Mutating a helical minibinder against a tail assembly chaperone

The starting design is a 67-residue minibinder that lays two helices against a tail assembly chaperone from Rhizobiaceae, or possibly one domain of it. All structures and binding effects here come from computation, not measurement.

Target sequence: MTFKLFSELTFPWPVKVMEPDPAKPGRHILREFEVTFAILPPERIQASRDARLAILKKMDRKIVGEDGAEEPLGLDELKLIQAELEEHDKGAVQDVVRGWSKIVDADDGDKPIPFTDATFRALYAIERVKVGLLNAYEEAISQDRARLKN

Starting binder: SDEQAERIERRIEQIEHLIEEIEEIADNPDNIDELIELLRILANLLASLILLIAEYIESIRRRGRRR

Structure prediction before any mutation:
Amino acid sequence: MTFKLFSELTFPWPVKVMEPDPAKPGRHILREFEVTFAILPPERIQASRDARLAILKKMDRKIVGEDGAEEPLGLDELKLIQAELEEHDKGAVQDVVRGWSKIVDADDGDKPIPFTDATFRALYAIERVKVGLLNAYEEAISQDRARLKN
Amino acid sequence: SDEQAERIERRIEQIEHLIEEIEEIADNPDNIDELIELLRILANLLASLILLIAEYIESIRRRGRRR
Repeated sequence: MTFKLFSELTFPWPVKVMEPDPAKPGRHILREFEVTFAILPPERIQASRDARLAILKKMDRKIVGEDGAEEPLGLDELKLIQAELEEHDKGAVQDVVRGWSKIVDADDGDKPIPFTDATFRALYAIERVKVGLLNAYEEAISQDRARLKN
Repeated sequence: SDEQAERIERRIEQIEHLIEEIEEIADNPDNIDELIELLRILANLLASLILLIAEYIESIRRRGRRR
């Protein structure tokens, strides 16, 4: 008889990616792959949300102009805050992803792409994949909250 | 407060200026990457505006309760 102590529980989740259809101009195809998400403690999830909110609130800052008048942030400052939000989001997704499947390299005989830190960074740099990953993460968290309310 | 209302007005002005910049570049397909960047900034400005409005409504409700 053996006690099994779980150090971490995980679950699979679909990632949906909108890709243009090369055969039908102006049309898109929905493609999927699968990630494995870790279940994080609620306090870590809340801490991540609070950190994102703190970054977002930086948009309320002011700049002192040449005459001493206070002015709202301009586009350059907003771009810096946007980059900070995006770096936060990347780290949040990376912190919860443990693996993936159904991703192949079409330029190399449809060989599976292994899950590594390097391949994660490469896939996240592809805009449509980044959007899919962010949406999948929000779906997984949102459905967990809705299920608990029932 | 008047200060919270002024913050809301300033955020609306920022959004209006960003929309003007988006309109200036939207006709040229060479600007697609910049357009996407500006649209993401716009989404976060709107989220920030919603937070400011929620704080303003809450402050009004707190004052109404303290009569």

The binder's first helix pairs Arg7 and Arg11 with target Asp60, and its Gln14 meets a target loop at Pro72 and Leu73. The second helix sets Ile41, Asn44, Leu45 and Ser48 against a largely nonpolar helical surface that includes target Leu56, Met59 and Leu78. Salt bridges line the edges. Each round mutates the baseline, the best design so far.

If we make R11M and S48A, do we lose affinity? Prediction: No, we gain it, and both mutations enter the baseline. Binder Arg11 has a salt bridge to target Asp60 and a hydrogen bond to the backbone of Met59, while Met11 simply packs against Asp60. Binder Ala48 keeps serine's contact with target Leu56, and binder Leu52 now reaches Asp60 too. Removing a hydroxyl beside a leucine plausibly helps, but either mutation could be responsible.

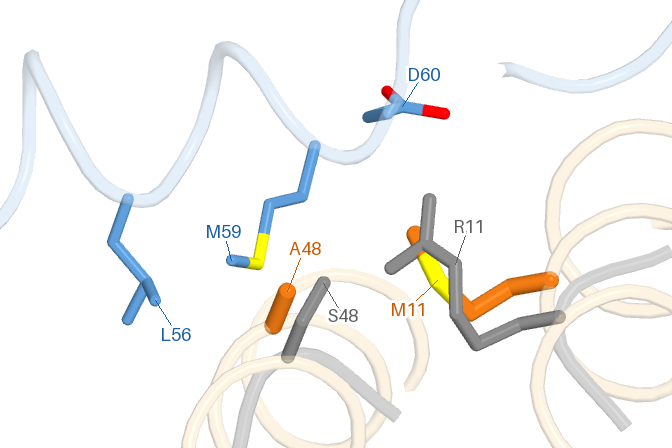
R11M and S48A beside target Leu56, Met59 and Asp60, with old side chains in gray, new ones in orange and target residues in blue. Dashes in these pictures mark polar contacts in a single prediction; only those that persist from model to model count as bonds in the text.

Does the Q14Y variant enhance binding to the target? Prediction: No, it reduces binding, so the baseline stands. Binder Gln14 rests against target Pro72. Tyrosine keeps that contact, extends to Leu73 and hydrogen-bonds to the backbone of Arg61 in the same target loop. These additions look favorable and leave the loss unexplained.

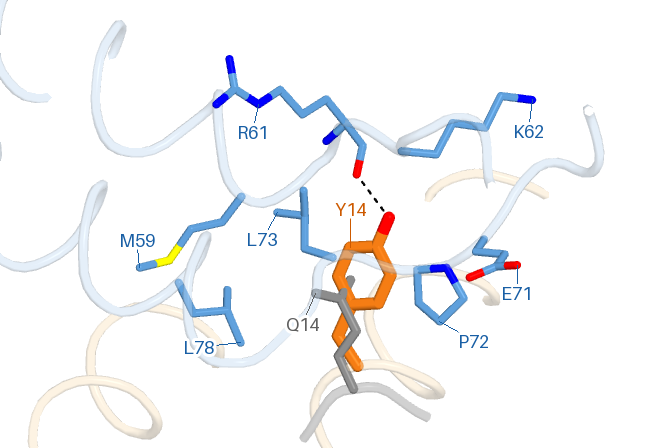
Q14Y with target Met59, Arg61, Pro72 and Leu73.

Does E55K reduce the binder's affinity for the target? Prediction: Yes, affinity seems to decrease, and Glu55 stays. This second-helix glutamate forms a salt bridge with target Lys57. A lysine puts two positive charges close together, so the likely cause is an attraction turned into a repulsion.

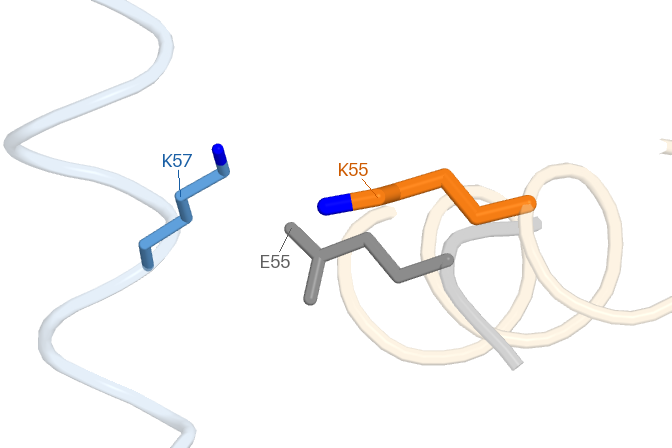
E55K next to target Lys57.

What should we expect E37L to do to the strength of binding, if anything? Prediction: Probably strengthen it, and Leu37 joins the baseline. On the binder's second helix, Glu37 both lies against target Lys79 and pairs with its charge. Leucine keeps only the packing. Lysine's long hydrocarbon stem may suit a nonpolar neighbor, especially with binder Glu34 available to pair with the charged tip.

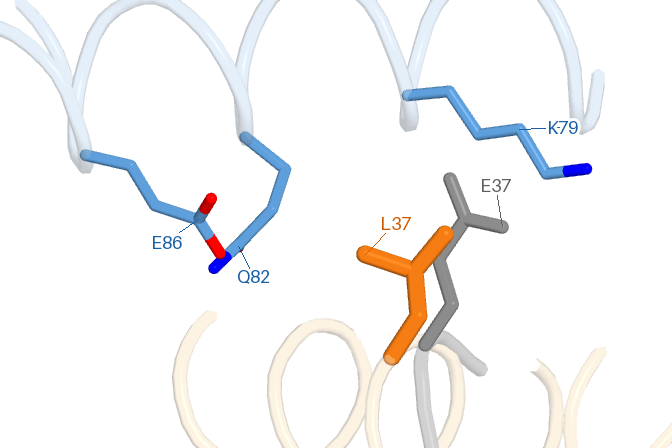
E37L near target Lys79, Gln82 and Glu86.

If we make M11W and R40H, do we lose affinity? Prediction: Yes, affinity falls, and neither is kept. Binder Trp11 touches target Met59 and Asp60, as methionine does in the current baseline, so its bulk finds no new partner. Binder Arg40 forms salt bridges with target Glu86 and Glu127, while the shorter, mostly neutral histidine offers just a hydrogen bond to Glu127. Losing those bridges may outweigh any relief from the like charge of target Lys130, though the tryptophan could also contribute.

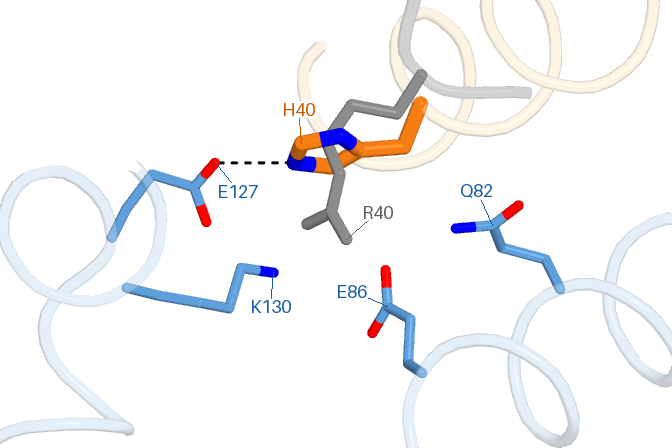
R40H among target Gln82, Glu86, Glu127 and Lys130.

Does the variant with R10S and A48P enhance binding? Prediction: No, it greatly reduces binding, and both are dropped. In the baseline, binder Arg10 leans on target Lys62 and binder Ala48 on target Leu56. The variant cannot be placed reliably, so its contacts are unknown. Proline is a natural suspect because it lacks the backbone amide hydrogen that the middle of a helix needs, but this round does not isolate it.

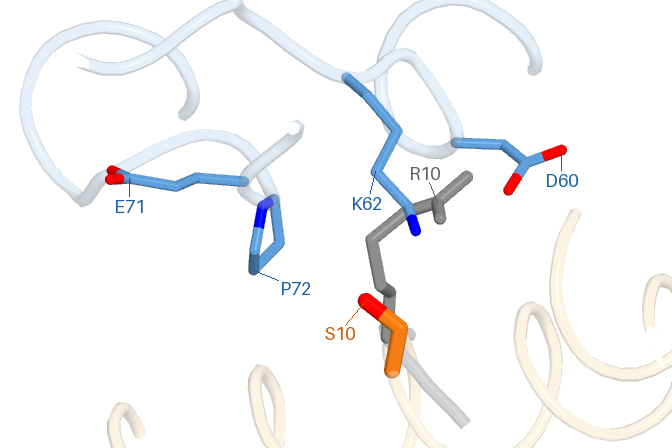
R10S with target Asp60, Lys62, Glu71 and Pro72.

Do E34H and N44F reduce the binder's affinity? Prediction: Yes, affinity seems to decrease sharply, and the baseline is unchanged. Binder Glu34 pairs with target Lys79. Binder Asn44 hydrogen-bonds to target Arg52 and Gln82 while nestling among Leu56, Met59 and Leu85. No trustworthy arrangement emerges for the variant. Histidine would probably give up the salt bridge, and phenylalanine, which cannot make those hydrogen bonds, may be too large for the site.

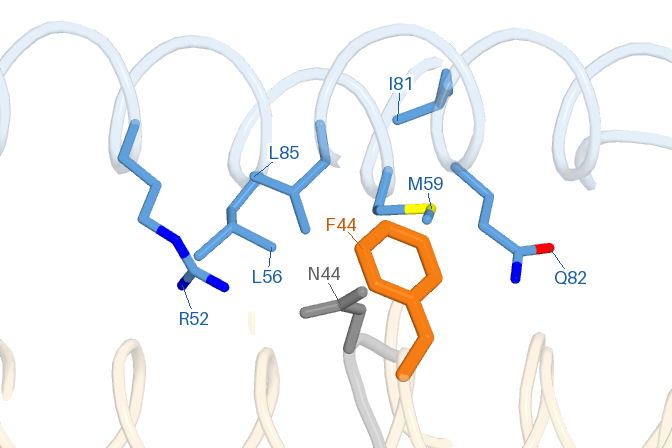
N44F amid target Arg52, Leu56, Met59, Gln82 and Leu85.

What would I41Y and L51R do to the strength of binding, if anything? Prediction: Probably weaken it a great deal, so neither goes forward. Binder Ile41 sits among target Leu78, Lys79 and Gln82, while binder Leu51 only grazes target Leu53 and Leu56. How the variant would sit is uncertain. Tyrosine could crowd a snug central position, and arginine brings charge toward nonpolar side chains. Either might be costly.

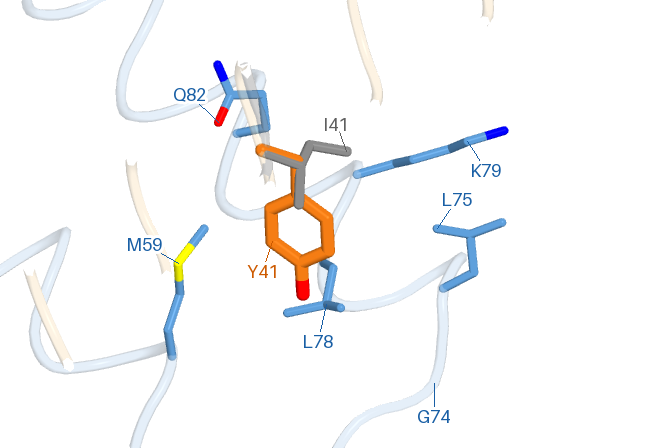
I41Y laid onto the earlier design's pose, with target Leu75, Leu78, Lys79 and Gln82.

If we make L18I, do we lose affinity? Prediction: No, affinity is roughly kept, and the baseline retains Leu18. This first-helix leucine just brushes target Leu75, whereas isoleucine settles against target Leu78. The two side chains have the same size and similar chemistry, which may be why the shift matters little.

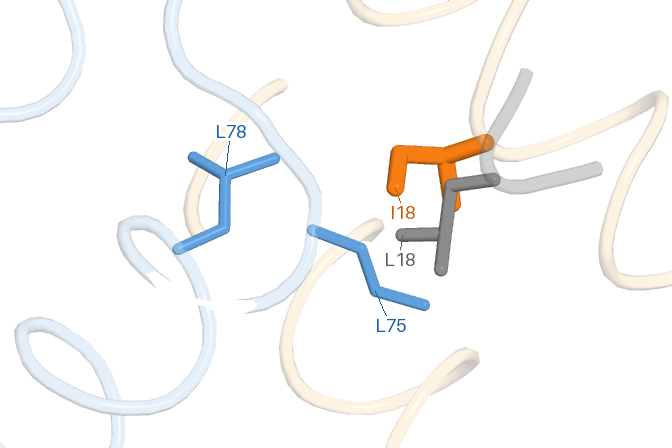
L18I beside target Leu75 and Leu78.

Does the variant with R7K and Q14W enhance binding? Prediction: No, it reduces binding, and both are set aside. Binder Arg7 has a salt bridge to target Asp60, but lysine finds no lasting partner despite carrying the same charge. Binder Trp14 lies against target Asp60, Arg61 and Pro72 and gives up the hydrogen bond that glutamine now makes to the backbone of target Met59. The extra packing may not repay the lost polar contacts, though the two mutations' effects cannot be separated.

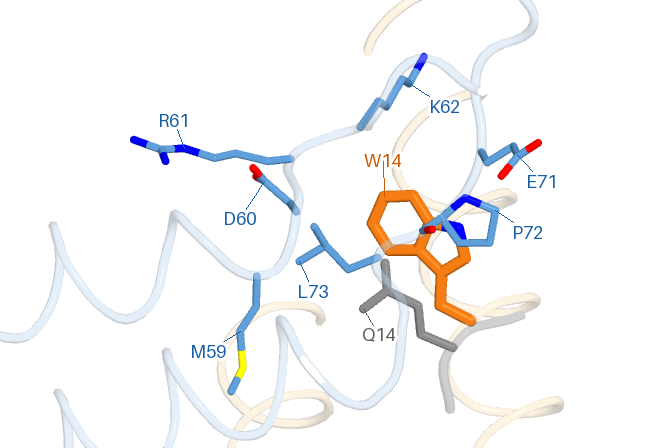
Q14W with target Met59, Asp60, Arg61 and Pro72.

Do Q14Y and H17M reduce the binder's affinity? Prediction: No, affinity seems to increase, and both enter the baseline. Binder Tyr14 trades glutamine's hydrogen bond to target Met59 for bonds to the backbone of Arg61 and Leu73, and packs against Met59, Pro72 and Leu73. Binder Met17 reaches target Gly74, where histidine has no stable contact, and binder Arg10 gains a hydrogen bond to the backbone of target Asp60.

Q14Y alone is predicted to weaken an earlier baseline, so methionine may help tyrosine settle against the loop. It may instead supply the gain itself, since H17M is never tried alone. The baseline has also acquired E37L in between.

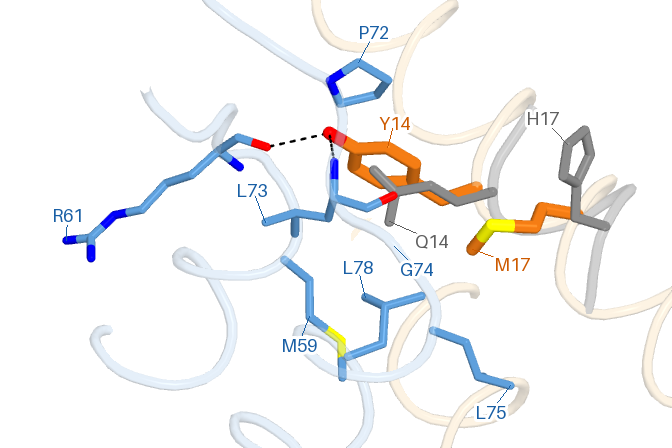
Q14Y and H17M along target Met59, Arg61, Pro72, Leu73 and Gly74.

What should we expect from A47E and I50G, if anything? Prediction: Probably no real change in binding, and neither is adopted. Binder Ala47 only skims target Leu56, while glutamate packs against it and forms a salt bridge with target Arg52. Binder position 50 has no persistent target contact either way. Glycine tends to destabilize helices and might offset a gain, or the new bridge may simply be worth little.

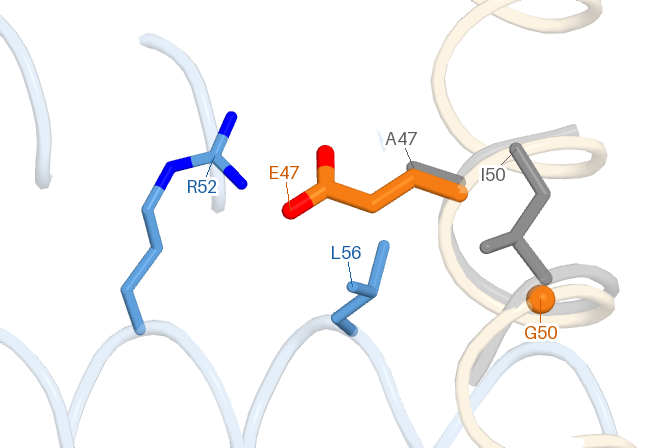
A47E and I50G with target Arg52 and Leu56.

If we make R10N and N44Y, do we lose affinity? Prediction: Yes, affinity falls steeply, and the baseline holds. Binder Arg10 touches target Lys62 and bonds to the backbone of Asp60. Binder Asn44 bonds to target Gln82 amid Leu56, Met59 and Leu85. The variant has no dependable placement on the target. As with N44F, an aromatic ring at position 44 accompanies a large predicted loss, which suggests crowding, although each comes with a second mutation.

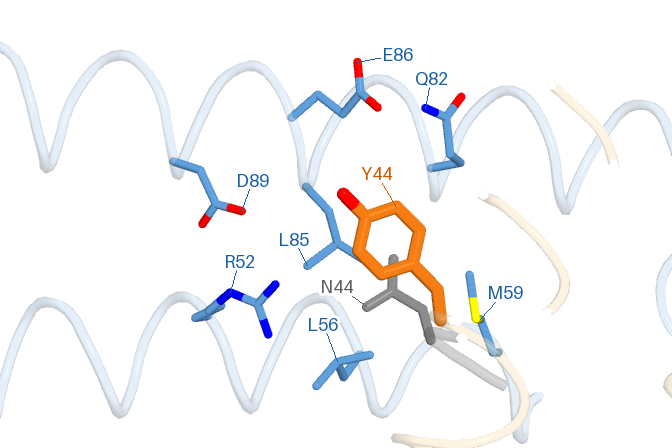
N44Y among target Leu56, Met59, Gln82 and Leu85.

Does the N44S variant enhance binding? Prediction: No, binding is essentially unaltered, and Asn44 stays. Serine keeps the hydrogen bond to target Gln82 and the contact with Met59 but lets go of Leu56 and Leu85. Binder Arg40 adds packing against target Glu86. Together with the aromatic variants, this suggests that position 44 suits a small polar side chain able to reach Gln82.

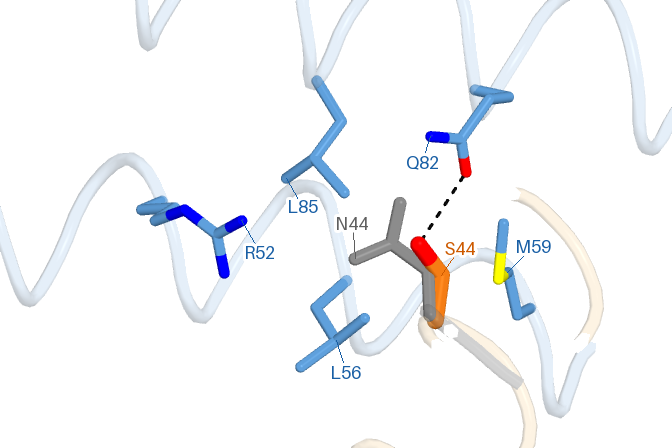
N44S with target Leu56, Met59, Gln82 and Leu85.

Does R66I reduce the binder's affinity? Prediction: No, affinity seems steady, and the baseline keeps Arg66. The position lies at the far end of the binder's second helix, where neither side chain holds a contact with the target. That probably explains why removing a charge has so little effect.

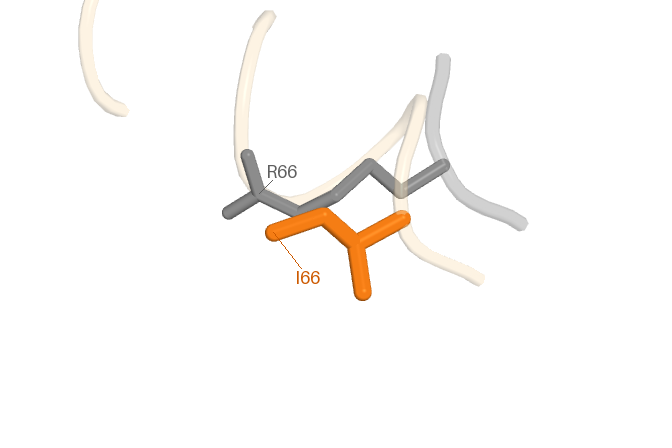
R66I with the old binder laid onto the new pose and no target residue close enough to draw.

What would E13G and A47E do to the strength of binding, if anything? Prediction: Probably nothing, and neither is carried forward. Binder position 13, on the first helix, has no regular target partner as glutamate or glycine. Binder Glu47 again replaces alanine's light touch on target Leu56 with fuller packing and a salt bridge to Arg52. The bridge may add little, but A47E again arrives with a glycine that could mask a benefit.

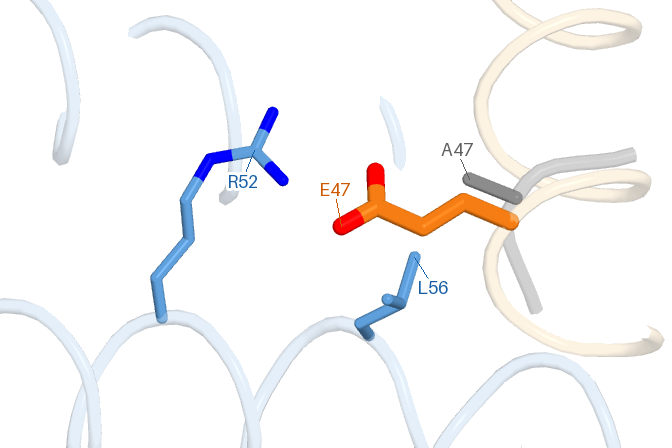
A47E beside target Arg52 and Leu56.

The best design overall carries R11M, Q14Y, H17M, E37L and S48A. It is predicted to bind far better than the starting design, with moderate confidence in the modelled interface.

Final binder: SDEQAERIERMIEYIEMLIEEIEEIADNPDNIDELILLLRILANLLAALILLIAEYIESIRRRGRRR

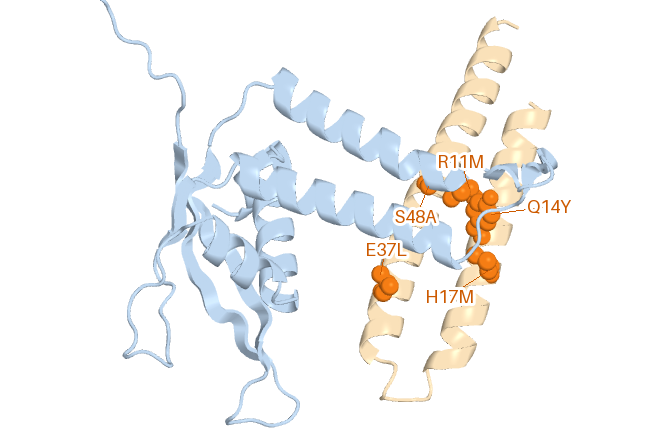
The whole final complex, with the target in pale blue, the binder in pale orange and side chains that differ from the start as orange spheres.

The predictions favor a compact, mostly nonpolar face on the binder's second helix. Binder Ile41 and Leu45 cover target Leu78, binder Ala48 fits against target Leu56, and binder Leu37 lies along target Lys79. Within that face, position 44 accepts asparagine or serine, either of which bonds to target Gln82. On the first helix, they favor Met11, introduced together with Ala48, against target Met59 and Asp60. They also favor Tyr14 paired with Met17 along the target loop from Pro72 to Gly74.

Around this core, the predictions favor complementary charges. The clearest case is binder Glu55 opposite target Lys57. Paired mutations give less direct support for binder Arg7 at target Asp60, binder Glu34 at target Lys79, and binder Arg40 at target Glu86 and Glu127. The predictions argue against a positive charge at binder position 55 and an aromatic at 14 without Met17. With the caveat that none is tested alone, they also argue against large rings at 11, 41 or 44, proline at 48 and arginine at 51.